The target is the phosphatase-like domain of a beta-lactamase hydrolase-like protein from Alphaproteobacteria. Its binding site spans several loops and neighbouring helices, presenting aromatic rings, charged side chains and exposed backbone. The binder is a nanobody, with variable loops CDR1, CDR2 and CDR3.

Target sequence: MDIRQIVEGFAAAPQLAPAEMAEAAAMGFRTILCNRPDGEQPGQPDAAEMEAAARAAGMEFRYLPVFPGAFPGDLIAGMQDALAECDTPILAYCRSGTRSTMLWALAEADKRPVGEIVEAGNRGGYDLQSLVPFLTARS

Starting nanobody: EVQLVESGGGLVQPGRSLTLSCAASGSIFESSIMGWYRQAPGKQRELVAAIYNRVTYYADSVKGRFTISRDNAKNSIYLQMNSLRPEDTALYYCARLSDDGLVPDYWGQGTQVTVSS

The two are predicted to dock like this:
């Protein structure tokens, strides 16, 4: 697994496999957050398959699909709810981890300075520079 | 370089349908993120619908009424707009979005849709 630590309690990753859910639990993750819409590419595990594997490994699972570049207010609010309600640490994934990190950033923009958010993304290897105007508008 | 040309706008009565077309003068790849935006008077430009590979996105205000589609052979995308309402009145823009989908790389000139009650 290619785990990208963003902040304490939240990490992002590229697409995960059902077989990797036991490893994620062994690493101490308590929640899996799927940000990749079902059917995006052939051969992609469906969210239902990922959920079954995550729950079999004793983790919570949330499905919050993100279309690239589309961050409507209800999606951001749903992410804020997940960050507040789910057991930590949370492991979120999409195709590359970029959308998961961006949604996290937007959900945290009212709580953290924009520079801190961008630096957190950079530590995980995600360049959030193009998101800065959107983060600034929410901070 | 990509140039995008919208067509199909006009004046329609509430409850009627329109199909918007967007023809590109460059390549539209299946892996490109393409979208329709609209700007009502006094409001900011908003994403209405988008298409990327096999997935689509719709703003809540248009779900169930609007359908985006792509025809790679004609290098075109479409927006089928059904059950039009006065609130759908806006200038509609076709766009190709950056790889992360956050900002459009290319915009069309826009086509006006007016739904008069």
């Amino acid at each position: 697994m290619d785990i990208r630590q963003i902040v304490e309690g939240f990490a992002a990753a590229p697409q995960l496999a059902p077989a990797e859910m036991a490893e994620a639990a062994a690493m101490g993750f308590r929640t899996i957050l799927c940000n990749r819409p079902d059917g995006e590419q052939p051969g992609q595990p469906d969210a239902a398959e990922m959920e079954a594997a995550a729950r079999a490994a004793g983790m919570e699972f949330r499905y919050l699909p993100v279309f690239p570049g589309a961050f409507p207010g209800d999606l951001i609010a749903g992410m804020q709810d997940a960050l507040a309600e789910c057991d930590t640490p949370i492991l979120a994934y999409c195709r590359s981890g970029t959308r998961s990190t961006m949604l996290w950033a937007l959900a945290e923009a009212d709580k953290r300075p924009v520079g801190e958010i961008v630096e957190a993304g950079n530590r995980g290897g995600y360049d959030l520079q193009s998101l800065v105007p959107f983060l600034t508008a929410r901070s | 370089e990509v140039q995008l040309v919208e067509s199909g706008g006009g004046l329609v009565q509430p409850g009627r349908s329109l199909t918007l077309s967007c023809a590109a003068s460059g390549s539209i790849f299946e892996s490109s993120i393409m979208g329709w935006y609209r700007q009502a008077p006094g409001k900011q430009r908003e994403l209405v619908a988008a298409i990327y590979n096999r997935v689509t996105y719709y703003a809540d205000s248009v779900k169930g009424r609007f359908t985006i589609s792509r025809d790679n052979a004609k290098n075109s995308i479409y927006l089928q707009m059904n059950s039009l309402r006065p609130e759908d009145t806006a200038l509609y823009y076709c766009a190709r979005l950056s790889d992360d989908g956050l900002v459009p790389d290319y915009w069309g000139q826009g086509t006006q849709v007016t739904v008069s009650s």

Numbering runs sequentially along each chain rather than following an antibody scheme. All structures and binding effects described here are computed, not measured. Each mutant is made from, and compared with, the best design so far, called the template.

## Mutant 1: position 51

When the edit Ile51 to Tyr is introduced into the starting nanobody, predicted binding declines sharply. The isoleucine, in CDR2, only grazes target Phe67, and the mutant cannot be placed reliably on the target. This position usually faces the nanobody's core, so a large ring may disturb the loop's support.

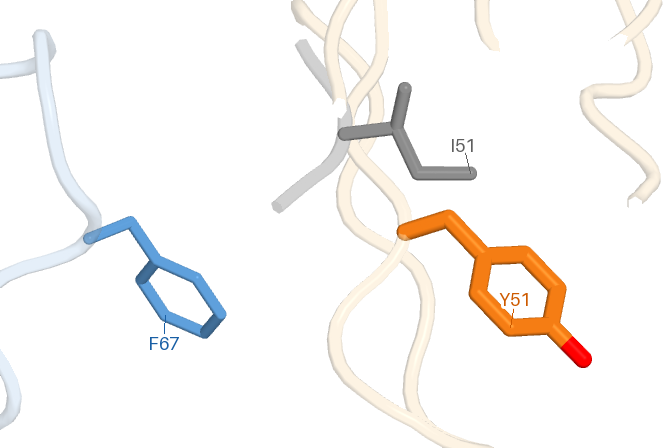
Ile51 to Tyr beside target Phe67, with the old side chain in gray, the new one in orange and the target in blue. These views use one predicted model apiece and draw its polar contacts as dashes; the text counts only contacts that most of the models share.

## Mutant 2: positions 52 and 103

Tyr52 to Ile with Val103 to Phe is predicted to render the nanobody a more potent binder. Ile52 still lies against target Glu40 and Phe67 but gives up Pro68. Phe103 reaches target Phe134, whereas the valine has no lasting partner.

Binder Asn53 and Arg54 gain hydrogen bonds to the backbone of target Gly39. Binder Asp100 loses its backbone bond to target Gly69, and binder Asp60 moves away from the like charge of target Asp74. A resettled CDR2 and the new aromatic pairing may both contribute. This mutant becomes the template.

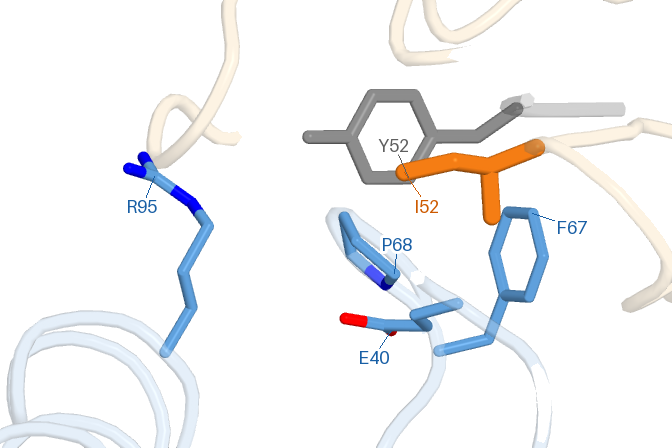
Tyr52 to Ile with target Glu40, Phe67, Pro68 and Arg95.

## Mutant 3: position 102

With Leu102 to Tyr, modelled binding worsens. The leucine sits among target Phe71, Leu131 and Phe134. Tyrosine keeps both rings but trades Leu131 for target Met102, while binder Ile33, Ala50 and Ile52 all lose target Phe67. Despite some new contacts elsewhere in CDR3, the larger side chain appears to shift the binder unfavourably, and leucine stays.

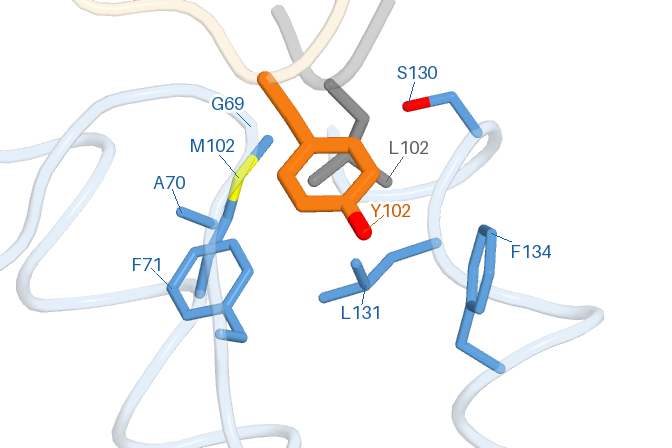
Leu102 to Tyr among target residues including Phe71, Met102, Leu131 and Phe134.

## Mutant 4: positions 55 and 56

The mutant combining Val55 to Ala and Thr56 to Ile is set against the template, and its computed binding is superior. Val55 rests on target Pro37, Gly39, Glu40 and Phe67. Alanine keeps Glu40 and forms a backbone hydrogen bond with Gly39, perhaps because a small side chain lets the main chains approach. Position 56 only skims target Phe67 before and after, and binder Ile33 loses that ring. Neither edit is tested alone, and both are carried forward.

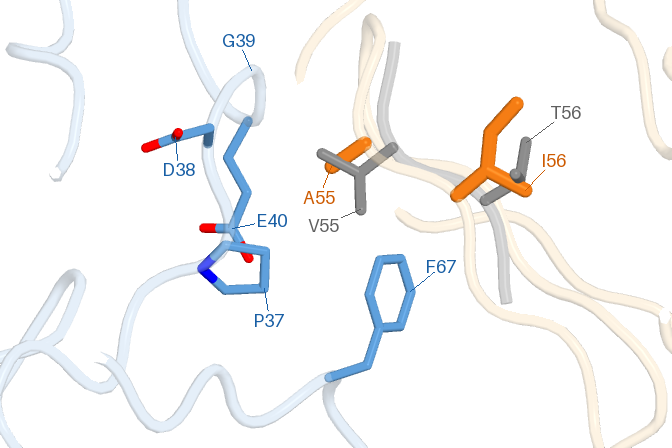
Val55 to Ala and Thr56 to Ile beside target Pro37 through Glu40 and Phe67.

## Mutant 5: positions 56 and 99

Adding Ile56 to Leu and Asp99 to Leu is expected to make binding weaker. Position 56 remains at the fringe of target Phe67. Binder Asp99 forms a salt bridge with target Arg95, and leucine preserves the contact without the charge. The lost attraction is the likelier cause, though the edits are not separated. Neither is kept.

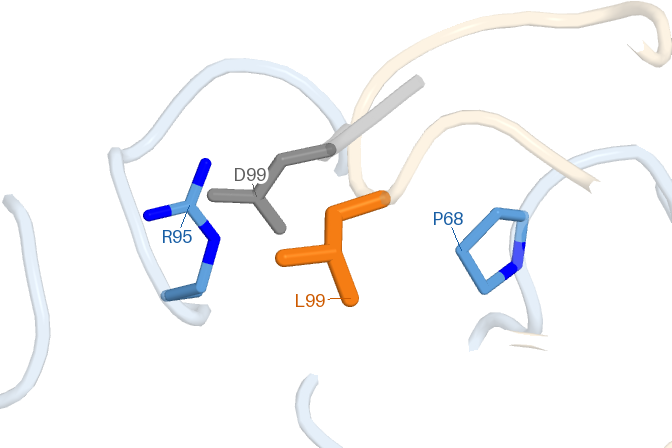
Asp99 to Leu with target Pro68 and Arg95.

## Mutant 6: positions 54 and 100

Versus the template, Arg54 to Asp with Asp100 to Asn is predicted to bind worse. Position 54 retains its backbone bond to target Gly39. Binder Asp100 forms salt bridges with target Arg95 and Arg99, hydrogen-bonds to Ser96 and touches Thr98; asparagine keeps only the Ser96 bond. A neutral amide probably suits this basic site less well, although the charge reversal at 54 may also matter. The template stands.

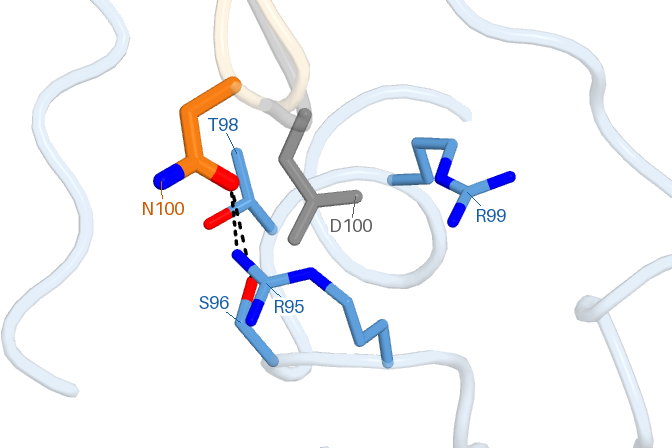
Asp100 to Asn with target Arg95, Ser96, Thr98 and Arg99.

## Mutant 7: position 55

When Ala55 to Lys is introduced, predicted binding falls steeply. The alanine lies against target Glu40 with its backbone bonded to Gly39. The mutant yields no dependable bound structure, so its contacts cannot be read. A long side chain may simply not fit here, even with a complementary charge nearby.

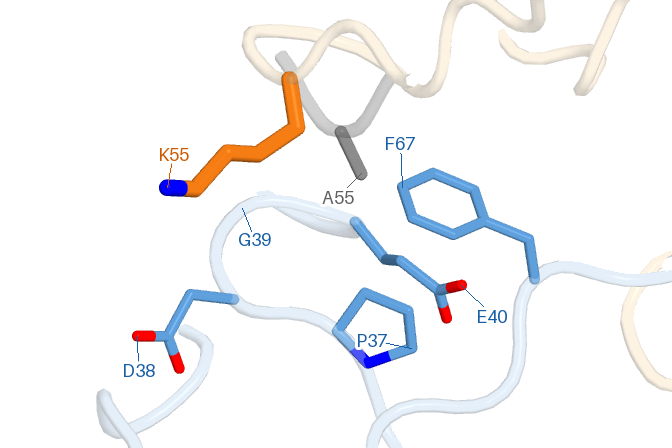
Ala55 to Lys beside target Pro37, Asp38, Gly39, Glu40 and Phe67.

## Mutant 8: position 102

Leu102 to Asn is expected to leave the nanobody far less potent at binding. Contacts with target Phe71, Ser130, Leu131 and Phe134 disappear, and the asparagine meets only target Met102. The two side chains are similar in size, which suggests that polarity is the problem: an amide gives up water here for little return.

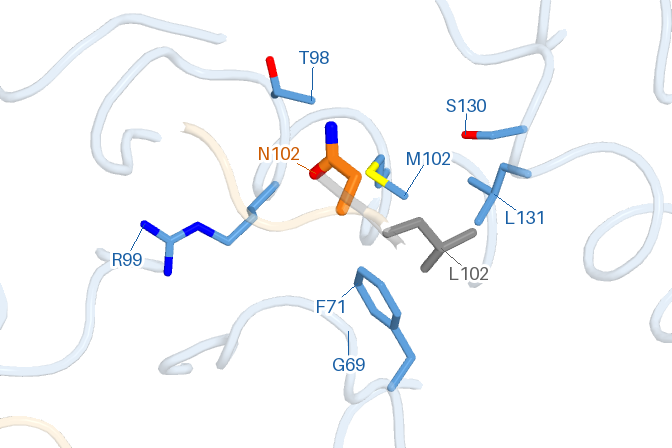
Leu102 to Asn among target residues including Phe71, Met102, Ser130 and Leu131.

## Mutant 9: positions 52 and 102

With Ile52 to Met and Leu102 to Tyr, computed binding worsens greatly. Methionine keeps target Glu40 but loses Phe67. Tyrosine gains target Gly69 and Met102 and drops Ser130. Since Tyr102 is already unfavourable in an earlier template, its bulk may compound a looser hold on Phe67. Both edits are discarded.

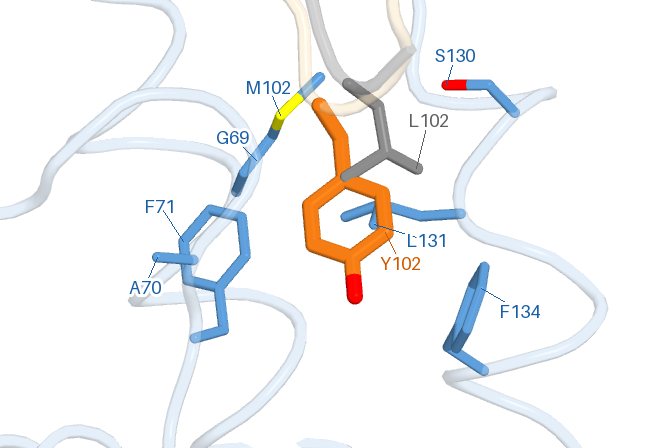
Leu102 to Tyr among target residues including Gly69, Phe71, Met102 and Phe134.

## Mutant 10: positions 99 and 102

Set against the template, the mutant with Asp99 to Glu and Leu102 to Ile is about equal in predicted binding. Glutamate maintains the salt bridge to target Arg95. Isoleucine retains target Phe71, Leu131 and Phe134, exchanging Ser130 for Met102. Each edit conserves the local chemistry, which plausibly explains the tie. The template is unchanged.

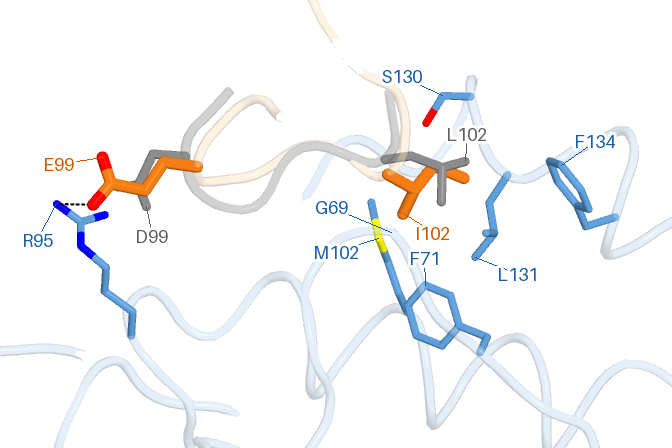
Leu102 to Ile and Asp99 to Glu with target residues including Phe71, Arg95, Leu131 and Phe134.

## Mutant 11: position 53

Adding Asn53 to Ser is predicted to weaken binding. Both side chains hydrogen-bond to the backbone of target Gly39 and lie against Glu40. The only contact lost is a distant one, between binder Asp100 and target Thr98, so the contacts offer no clear explanation. Asparagine stays.

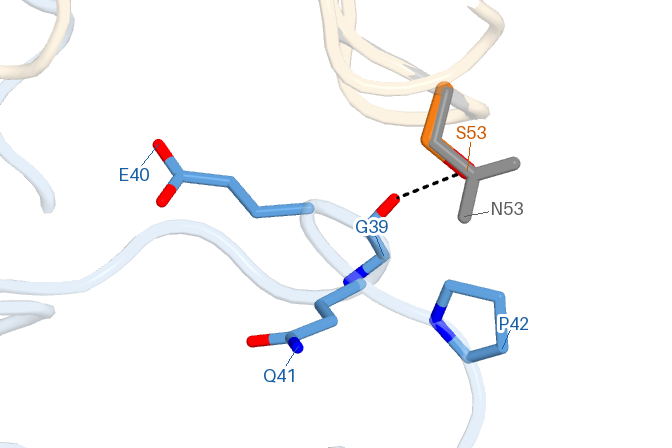
Asn53 to Ser beside target Gly39, Glu40, Gln41 and Pro42.

## Mutant 12: position 99

Versus the template, Asp99 to Glu alone is modelled to bind about equally well. Either acid rests against target Arg95 and pairs with its charge, so the extra methylene seems easily accommodated. Read alongside mutant 10, this suggests that isoleucine at binder position 102 is also roughly neutral. The template keeps aspartate.

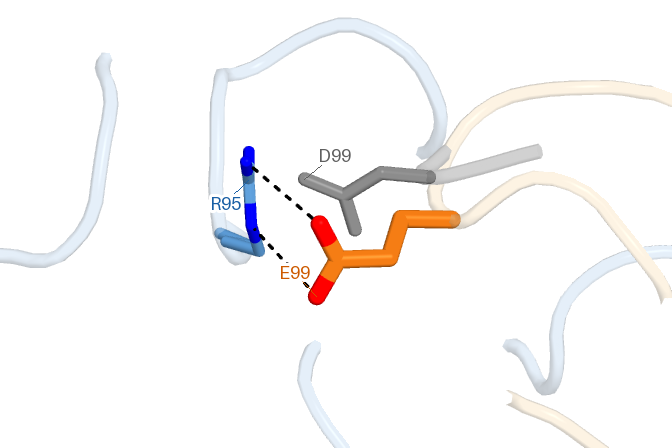
Asp99 to Glu beside target Arg95.

## Mutant 13: positions 57 and 100

When Tyr57 to Thr and Asp100 to Pro enter the template, computed binding declines severely. Threonine still meets target Phe67 but no longer reaches Ala70. Proline keeps target Thr98 while forfeiting the salt bridges to Arg95 and Arg99 and the hydrogen bond to Ser96; it may also constrain CDR3. Either edit could be costly, and neither is retained.

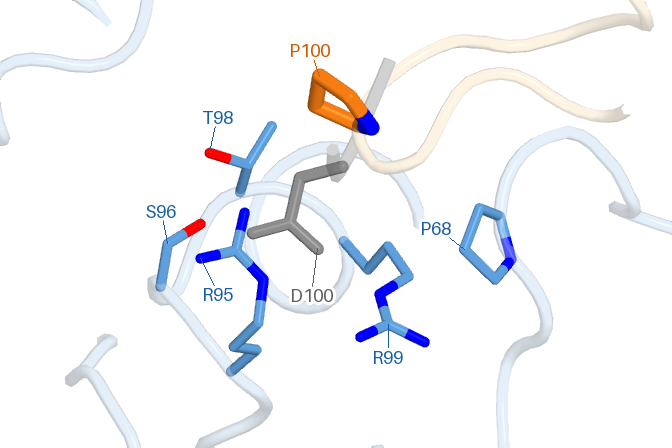
Asp100 to Pro with target Pro68, Arg95, Ser96, Thr98 and Arg99.

## Mutant 14: positions 50 and 103

Ala50 to Tyr with Phe103 to Gln is predicted to give a much less potent binder. Where alanine touches only target Phe67, tyrosine lies against Phe67 and Pro68 and hydrogen-bonds to their backbone. However, binder Ile52 loses Phe67, and Gln103 fails to hold target Phe134. The new bonds apparently cannot offset crowding at 50, loss of the ring at 103, or both.

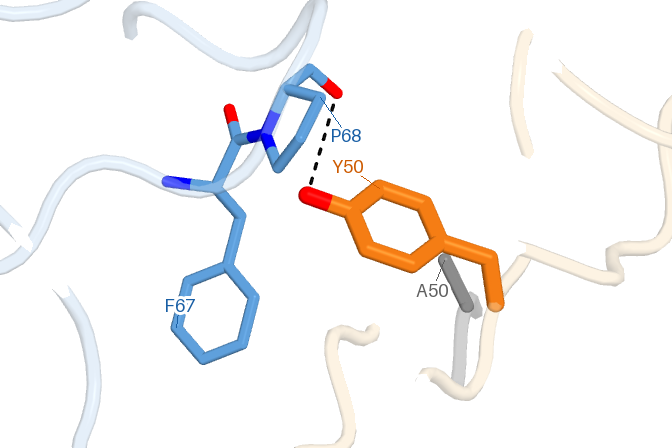
Ala50 to Tyr beside target Phe67 and Pro68.

## Mutant 15: positions 57 and 97

With Tyr57 to Arg and Leu97 to Pro, modelled binding worsens drastically. In the template, Tyr57 covers target Phe67 and Ala70, while Leu97 merely brushes target Pro68 and Gly69. No trustworthy arrangement of the mutant complex emerges. Charge on a nonpolar surface and a proline distorting the base of CDR3 are both possible causes.

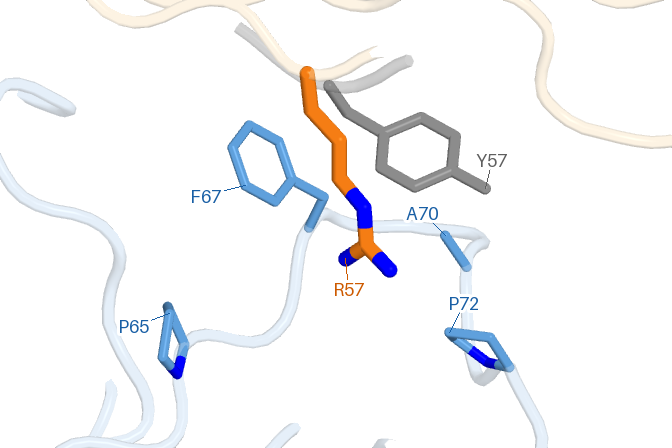
Tyr57 to Arg with target Pro65, Phe67, Ala70 and Pro72.

## Mutant 16: positions 50 and 52

The mutant carrying Ala50 to Trp and Ile52 to Val proves inferior to the template in predicted binding. Tryptophan touches target Pro68 as well as Phe67, while valine keeps target Glu40 but loses Phe67. As in mutant 14, a large ring at 50 coincides with position 52 leaving Phe67, though here the shorter valine could itself be responsible. Neither edit is adopted.

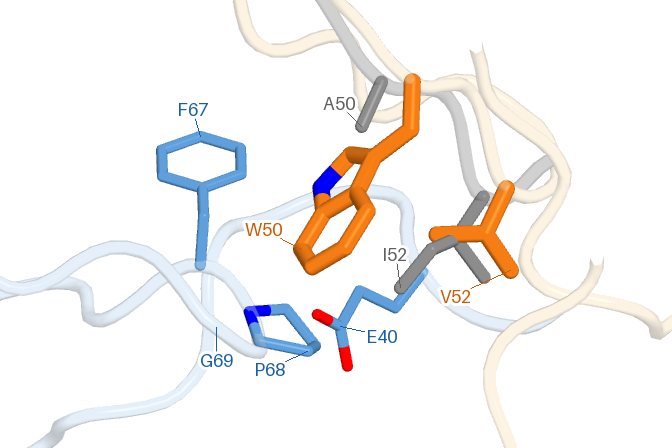
Ile52 to Val and Ala50 to Trp with target Glu40, Phe67, Pro68 and Gly69.

## Mutant 17: position 33

Adding Ile33 to Val is expected to make binding tighter. The template's isoleucine, in CDR1, contacts only target Pro68, whereas valine meets both Phe67 and Pro68. Removing one carbon while keeping a branched, nonpolar shape seems to let this target loop sit more snugly. The edit is carried forward.

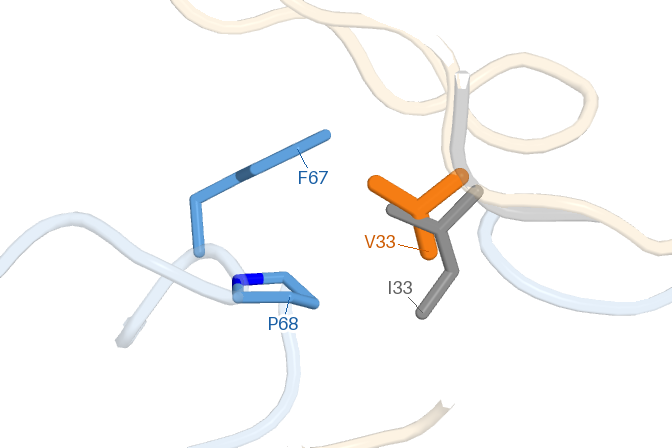
Ile33 to Val beside target Phe67 and Pro68.

## The resulting design

Mutant 17 is the best design overall and is predicted to bind far better than the starting nanobody. It carries Ile33 to Val, Tyr52 to Ile, Val55 to Ala, Thr56 to Ile and Val103 to Phe.

Final nanobody: EVQLVESGGGLVQPGRSLTLSCAASGSIFESSVMGWYRQAPGKQRELVAAIINRAIYYADSVKGRFTISRDNAKNSIYLQMNSLRPEDTALYYCARLSDDGLFPDYWGQGTQVTVSS

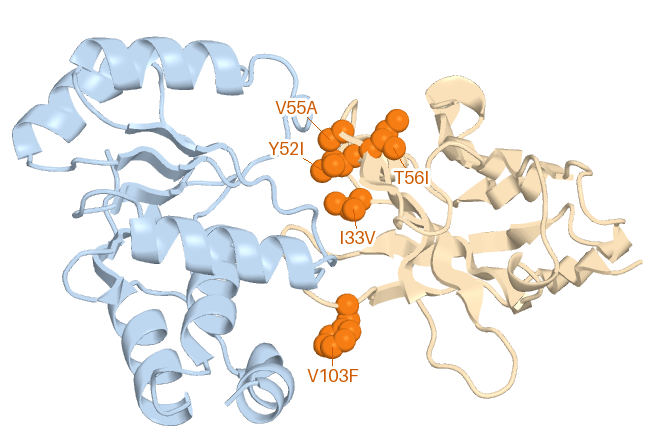
The final complex, with the target in pale blue, the binder in pale orange and side chains that differ from the start as orange spheres.

## What the target asks of a binder

Around target Phe67 and Pro68, the predictions favour compact nonpolar side chains: binder Val33, Ala50 and Ile52, with Tyr57 extending the cover to target Ala70. At target Gly39 and Glu40 they favour close hydrogen bonding, supplied by binder Asn53 and the backbone of positions 54 and 55, with a small residue at 55.

In CDR3, the favoured designs place acids at 99 and 100, facing target Arg95. Aspartate and glutamate serve about equally at 99, although in the final model only Asp100 forms the salt bridge, while also bonding to target Ser96. The hydrophobic patch of target Phe71, Leu131 and Phe134 is best matched by leucine or isoleucine at binder position 102, beside Phe103.

Single edits argue against tyrosine at binder position 51, serine at 53, lysine at 55, and tyrosine or asparagine at 102. Paired edits argue, less directly, against large rings at 50, replacing Tyr57 or Phe103, removing either acid at 99 or 100, and proline at 97 or 100. Across this site, predicted binding tends to benefit more from matching size and chemistry than from enlarging a side chain to touch more of the target.